Client: The target is a DUF721 domain-containing protein from an Actinomycetes bacterium.

Target sequence: MTHRRLRPASEAVNNLVAGLRPANTLDEIQVIWAAAAGEGIAAEATPTGEVGGVLTVTCTSAVWAHELDLLAPGIIDRVNAALGDERITSLRCQSVPSRGWSRRSR

Starting binder: SEYEEAVEQLKEIFEENLKEGMRLLVKAVIAGFPREALEDLLEFARDSLSKAKSSDEIETYRNVVVILEDKLNQ

Co-folded model of the target and the binder:
């Protein structure tokens, strides 16, 4: 038989365990974010980047960015627990501008 | 049926190594496992949570329940 490209059931299992096409770490964190951070934080903060174990979280306000900085060790532990891997080592918390200085009186 | 075998393997992995189980669960969600497979895992996670004794088990299976409920409600 010349069907050497046959994929037996054990290979399908191996794909689950070893070889799913690598997802971006950020994509994985976005899947688990609500579980790790909790509903309240997830409503005000979103993971927006990951490089070398540094998770960037963008918050709706500077107050939330400061709050996440204070909570960072616990959030990192919960993110890694939900990933099943010690992947994240620090948070970088940032905010979008909460108001414009260039408000023009009308 | 590939997914049925993968789901059973994943359940066994959770029972032996919670961290490896979590890692593979997240990948299964991203890979787009079909609804039936995710529902099977959710039932397993709820049952496992009800039996869990250690804090690691409780945290793990609570996280699995949240992740899968969130995905299935999209």
């Amino acid at each position: 038989m010349t069907h050497r490209r046959l994929r037996p059931a054990s290979e399908a299992v191996n794909n689950l365990v070893a070889g799913l096409r690598p997802a971006n770490t950020l994509d994985e964190i976005q899947v688990i974010w609500a579980a790790a951070a909790g509903e309240g934080i997830a409503a005000e903060a979103t993971p927006t980047g990951e490089v070398g174990g540094v998770l960037t979280v963008t918050c709706t306000s500077a107050v939330w960015a400061h709050e996440l900085d204070l909570l960072a060790p616990g959030i990192i532990d919960r993110v890694n627990a939900a990933l099943g891997d010690e992947r994240i080592t620090s948070l970088r918390c940032q905010s979008v501008p909460s108001r414009g200085w260039s408000r023009r009186s009308r | 049926s590939e997914y049925e075998e993968a789901v059973e393997q994943l359940k066994e992995i959770f029972e032996e190594n919670l961290k490896e189980g979590m890692r593979l669960l997240v990948k299964a969600v991203i890979a787009g496992f079909p609804r039936e497979a995710l529902e099977d895992l959710l039932e397993f996670a709820r049952d496992s949570l009800s039996k869990a004794k250690s804090s690691d088990e409780i945290e793990t299976y609570r996280n699995v329940v949240v992740i899968l409920e969130d995905k299935l409600n999209q």

Consultant: Every structure and outcome here is a computed prediction, not a measurement.

Client: The first design swaps two binder residues, L24D and I67F. L24, in helix 2, has no lasting target contact; I67, in helix 4, rests against target V31 and I32. Does this damage the interface?

Consultant: Yes, binding likely suffers badly, and no reliable bound arrangement emerges. Aspartate may destabilize helix 2, or phenylalanine may crowd the hydrophobic patch. The starting binder remains the current lead.

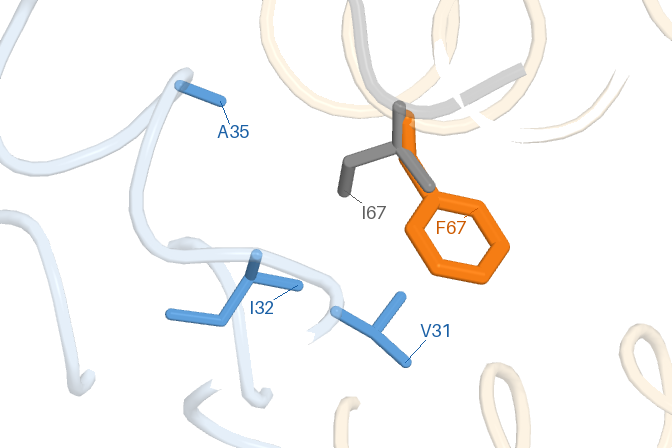
I67F overlaid on the earlier pose near target V31 and I32, with the old side chain gray, the new orange and target residues blue. Each close-up shows one of several predicted models, with close polar atoms joined by dashes; the text follows the consensus of the predictions, so the two can differ.

Client: Do E2Y and I30E strengthen or weaken the complex? E2, in helix 1, holds no target contact; I30, in helix 2, nestles among target A23, D27, E28 and V31.

Consultant: They are predicted to weaken it greatly, leaving the binder's placement uncertain. Target D27 and E28 plausibly repel the new glutamate.

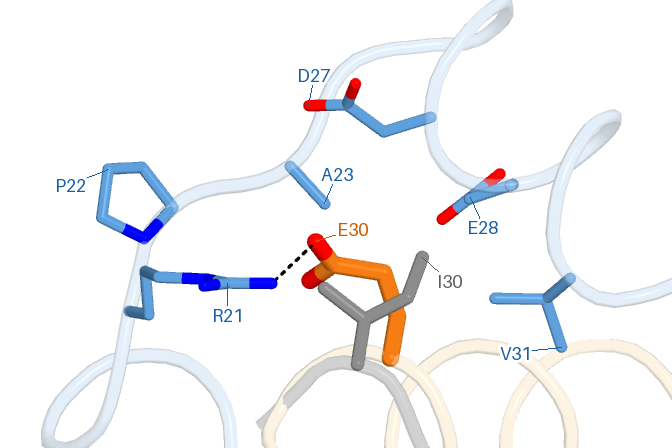
I30E beside target A23, D27, E28 and V31.

Client: What's the likely effect of K27R with I67N? K27, in helix 2, forms a salt bridge with target E28, while I67 meets target V31 and I32.

Consultant: Likely a large loss in binding, with no dependable docking. Polar asparagine probably suits those hydrocarbon side chains poorly, though neither swap is isolated.

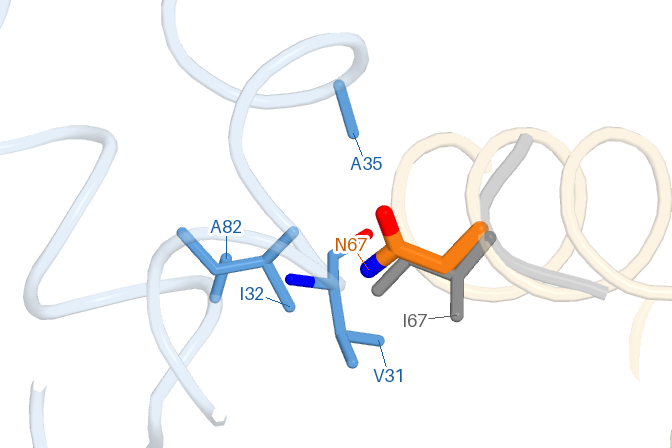
I67N overlaid on the earlier pose near target V31 and I32.

Client: Does I67N improve or worsen binding when paired with A6F? A6, in helix 1, grazes target L16.

Consultant: It worsens predicted binding sharply, again without a settled complex. Losing isoleucine's hydrophobic contacts is the shared suspect.

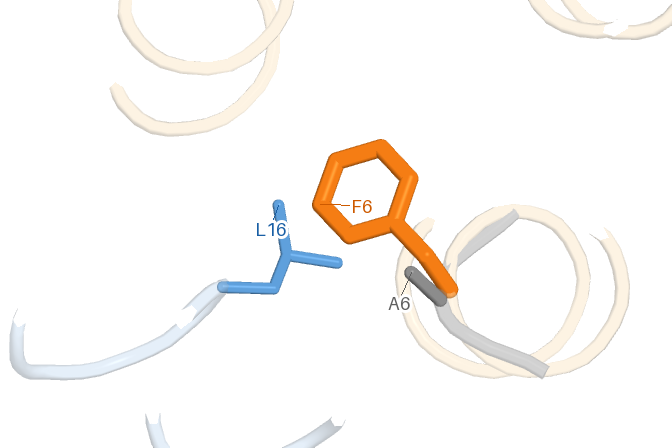
A6F overlaid on the earlier pose near target L16.

Client: Do L24P and E59R damage the interface? L24 has no steady partner, and E59, in helix 4, just brushes target R78.

Consultant: Yes, binding likely suffers severely, and no placement is trustworthy. Proline lacks the backbone hydrogen a helix needs, so it may disrupt helix 2.

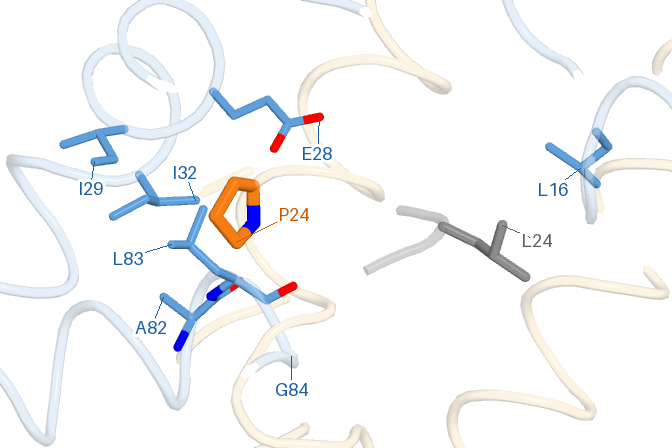
L24P overlaid on the earlier pose, with target L16, E28 and I32.

Client: Do I30Y and S50N strengthen or weaken the complex? I30 contacts target A23, D27, E28 and V31; S50, in helix 3, has no regular target contact.

Consultant: Neither, by prediction, so the current lead stays. Tyrosine still lies against target A23 and D27, and hydrogen-bonds to target R21 and D27, perhaps offsetting the lost packing.

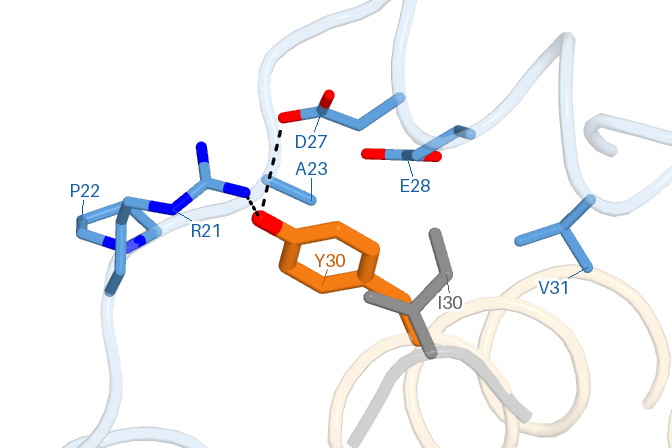
I30Y beside target R21, A23 and D27.

Client: What's the likely effect of K19R and L24N, both in helix 2? K19 skims target G84, while L24 lacks a stable contact.

Consultant: Likely a large loss, with no credible bound position. The contacts don't explain it; leucine might support the binder's own fold.

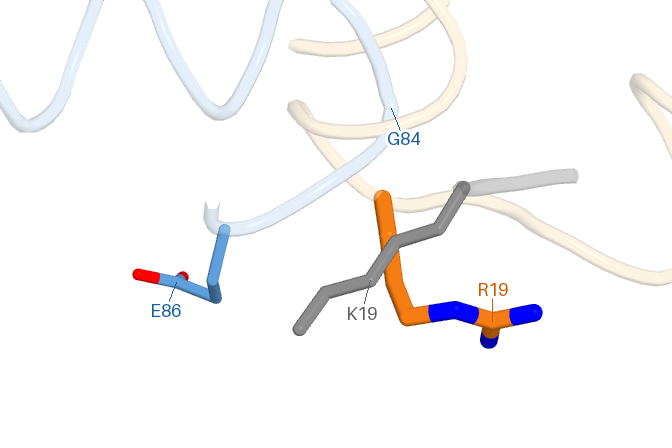
K19R overlaid on the earlier pose near target G84 and E86.

Client: Do V26Q and I30H improve or worsen binding? Both helix 2 residues lean on target E28, and I30 also reaches target A23, D27 and V31.

Consultant: They are expected to worsen it greatly, leaving the complex unresolved. Since position 30 tolerates tyrosine, losing two hydrophobic neighbours together may be the trouble.

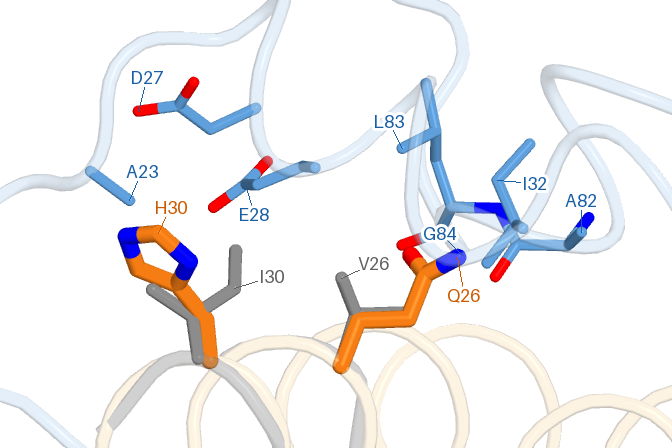
I30H and V26Q overlaid on the earlier pose near target A23, D27 and E28.

Client: Do L24K and E59A damage the interface? Between them, L24 and E59 offer only the latter's slight contact with target R78.

Consultant: Yes, binding likely suffers heavily, with no clear docking. Designs replacing L24 keep faring badly, suggesting a structural role, although each carries a second swap.

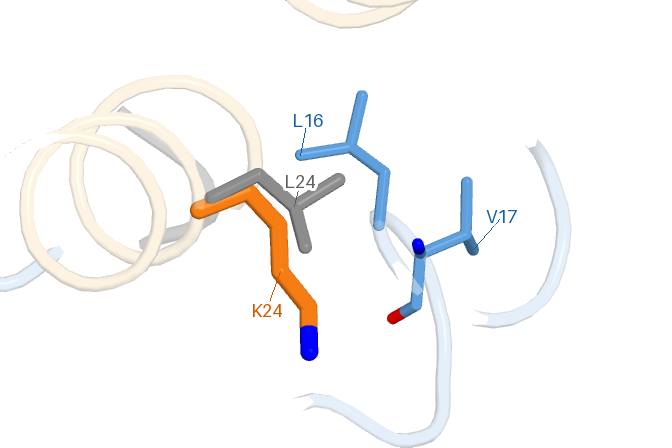
L24K overlaid on the earlier pose near target L16 and V17.

Client: Do E5D and K27R strengthen or weaken the complex? E5, in helix 1, has no consistent target contact; K27 pairs with target E28.

Consultant: They strengthen it in the prediction, and this design becomes the current lead. D5 grazes target A12, while R27 gives up the salt bridge to lie against target V17. Arginine's reach may help, but the credit can't be divided.

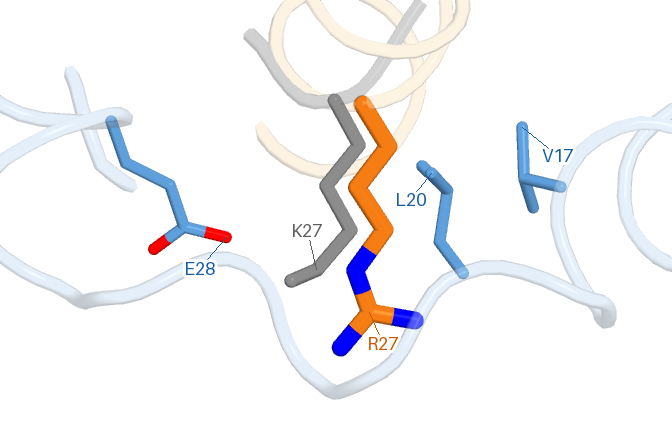
K27R with target V17, L20 and E28.

Client: What's the likely effect of adding N63E and V66E? Both original residues, in helix 4, rest on target A35.

Consultant: Likely a large loss. E66 keeps that contact, but E63 only brushes target R78 and A82. Shielding charges from water beside a small nonpolar residue is probably costly.

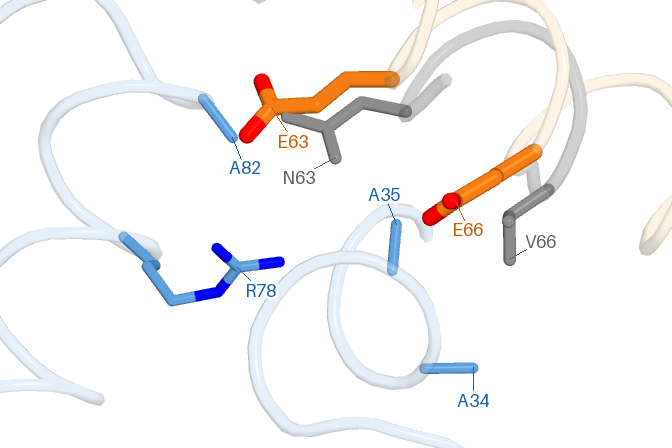
N63E and V66E near target A35, R78 and A82.

Client: Do D5E and T60D improve or worsen binding? D5 lightly touches target A12; T60, in helix 4, has no steady partner.

Consultant: They improve predicted binding, and both enter the current lead. The restored E5 packs against target A12, D60 skims target A81, and binder K19 gains a hydrogen bond to that alanine's backbone. The new bond and glutamate's longer reach may both contribute.

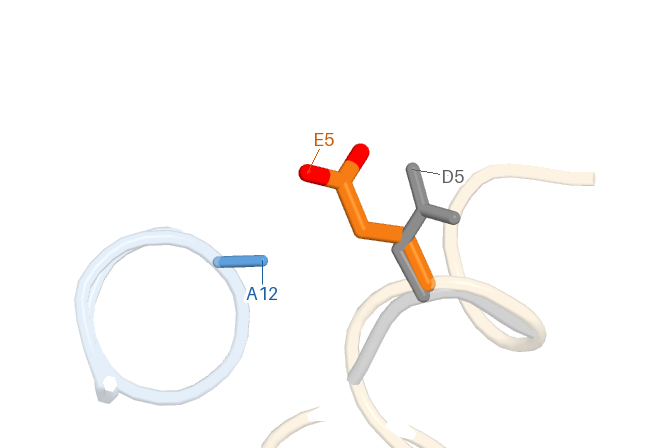
D5E beside target A12.

Client: Do K19S and I67N damage the interface? K19 now bonds to target A81 and lies against target G84, while I67 contacts target I32.

Consultant: Yes, binding likely suffers greatly, and the binder finds no reliable position. Serine is probably too short for that bond, and asparagine too polar for target I32.

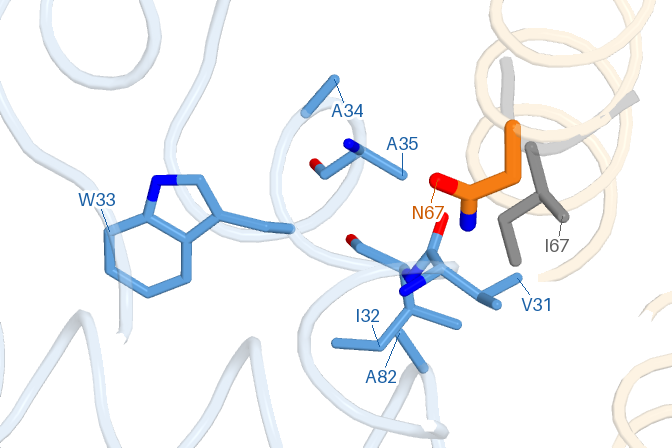
I67N overlaid on the earlier pose near target V31, I32 and A35.

Client: Do A31N and E59R strengthen or weaken the complex? A31, in helix 2, touches target L20; E59 now forms a salt bridge with target R78.

Consultant: They strengthen the modelled complex, and both join the current lead. N31 contacts target L20 and R21 and hydrogen-bonds to the latter's backbone, while R59 settles against target A81. These gains apparently outweigh losing the salt bridge and binder A6's contact with target V13, though neither swap is tested alone.

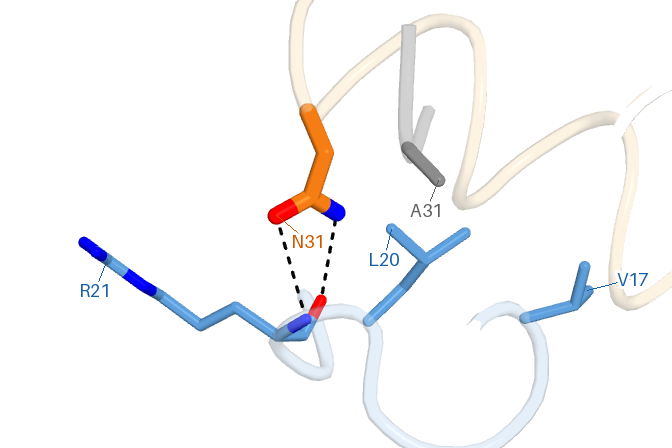
A31N beside target V17, L20 and R21.

Client: What's the likely effect of N63E and V64I in helix 4? N63 sits against target A35 and A82; V64 has no lasting target contact.

Consultant: Likely a large loss. E63 keeps target A35 and gains a salt bridge with target R78, but binder Q9 loses target V13, and both K19's bond and R59's packing to target A81 disappear. The new pairing may pull the binder out of alignment.

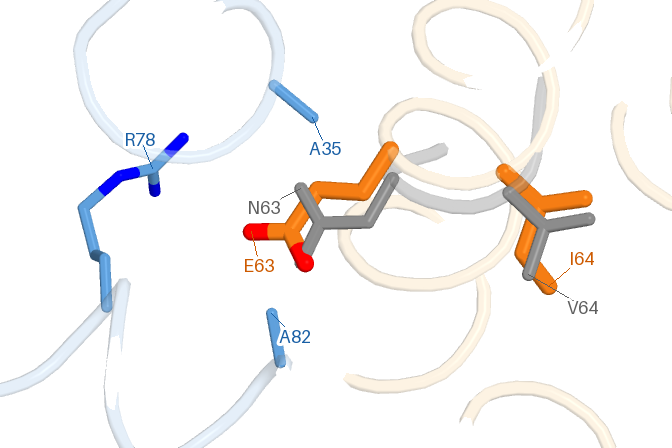
N63E and V64I with target A35, R78 and A82.

Client: Do K19A and K71S improve or worsen binding? K19 engages target A81 and G84; K71, in helix 4, has no regular target partner.

Consultant: They worsen predicted binding. A19 still meets target G84, but its methyl group cannot hydrogen-bond to target A81, which probably explains the decline.

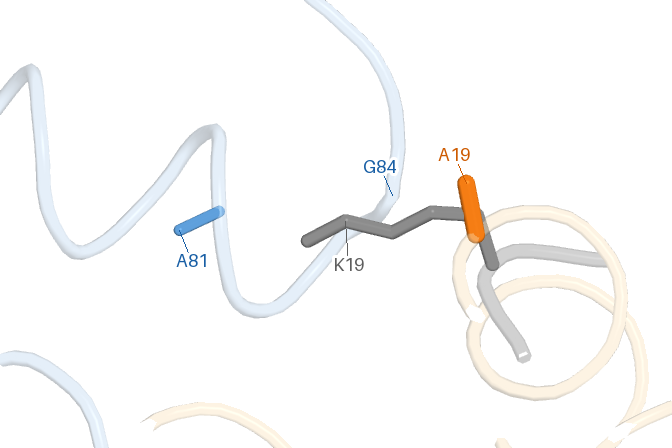
K19A beside target A81 and G84.

Client: Do L41I and N63E damage the interface? L41, in helix 3, makes no stable target contact; N63 meets target A35 and A82.

Consultant: Yes, binding likely suffers badly. E63 merely grazes target A35, R78 and A82, while binder R23 loses target G84 and binder R59 loses target A81. Three large setbacks with different companion swaps implicate glutamate at 63.

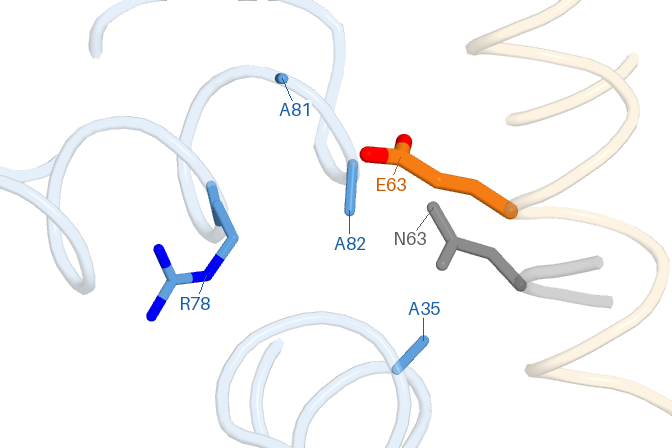
N63E near target A35, R78, A81 and A82.

Client: Do K19A and F33M strengthen or weaken the complex? K19 holds target A81 and G84, and F33, in a loop, lies against target L20.

Consultant: They are predicted to weaken it. A19 retains only target G84, M33 makes no lasting contact, and binder N31 loses its bond to target R21. A new contact between binder A28 and target L16 seemingly cannot compensate.

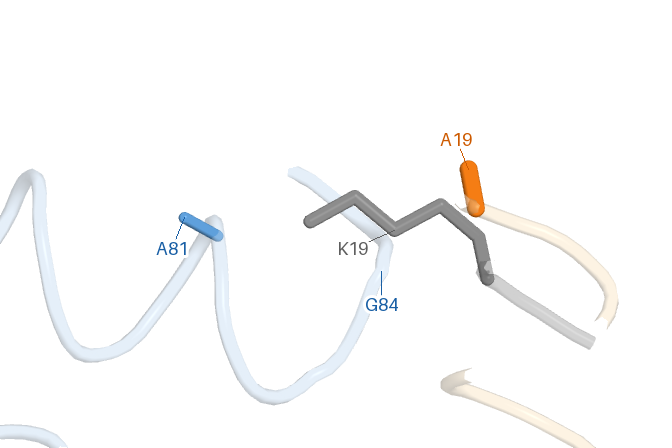
K19A with target A81 and G84.

Client: Which design is best overall?

Consultant: The current lead, carrying K27R, A31N, E59R and T60D. It is predicted to bind far better than the start, with a confidently modelled interface.

Final binder: SEYEEAVEQLKEIFEENLKEGMRLLVRAVINGFPREALEDLLEFARDSLSKAKSSDEIRDYRNVVVILEDKLNQ

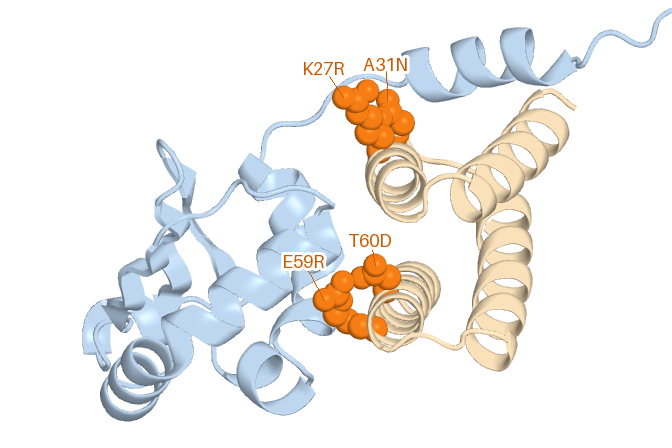
The whole final complex, with the target pale blue, the binder pale orange and side chains that differ from the start as orange spheres.

Client: What does this target want from a binder?

Consultant: The predictions favor a hydrophobic centre on binder helices 2 and 4. V26, V29 and I30 gather around target V31, while M22 meets target A82, V66 target A35, and I67 target I32. Position 30 also tolerates tyrosine. Binder L24 and F33, which end up against target V17 and L20, appear worth keeping, and helix 1 adds E5 and Q9 against target V13.

Around that centre, they favor side chains that hydrogen-bond to the target's backbone: binder K19 to A81, R23 to G84 and N31 to R21. Arginines at binder positions 27 and 59 and aspartate at 60 accompany predicted gains, without individual proof, and position 63 seems best left as neutral asparagine.

Bearing in mind that every swap comes paired, the predictions argue against glutamate at binder positions 30 and 63, asparagine at 67, polar residues or proline at 24, and shortening K19. A salt bridge alone is a poor guide: predicted binding improves in two designs that give one up and falls sharply in one that adds one.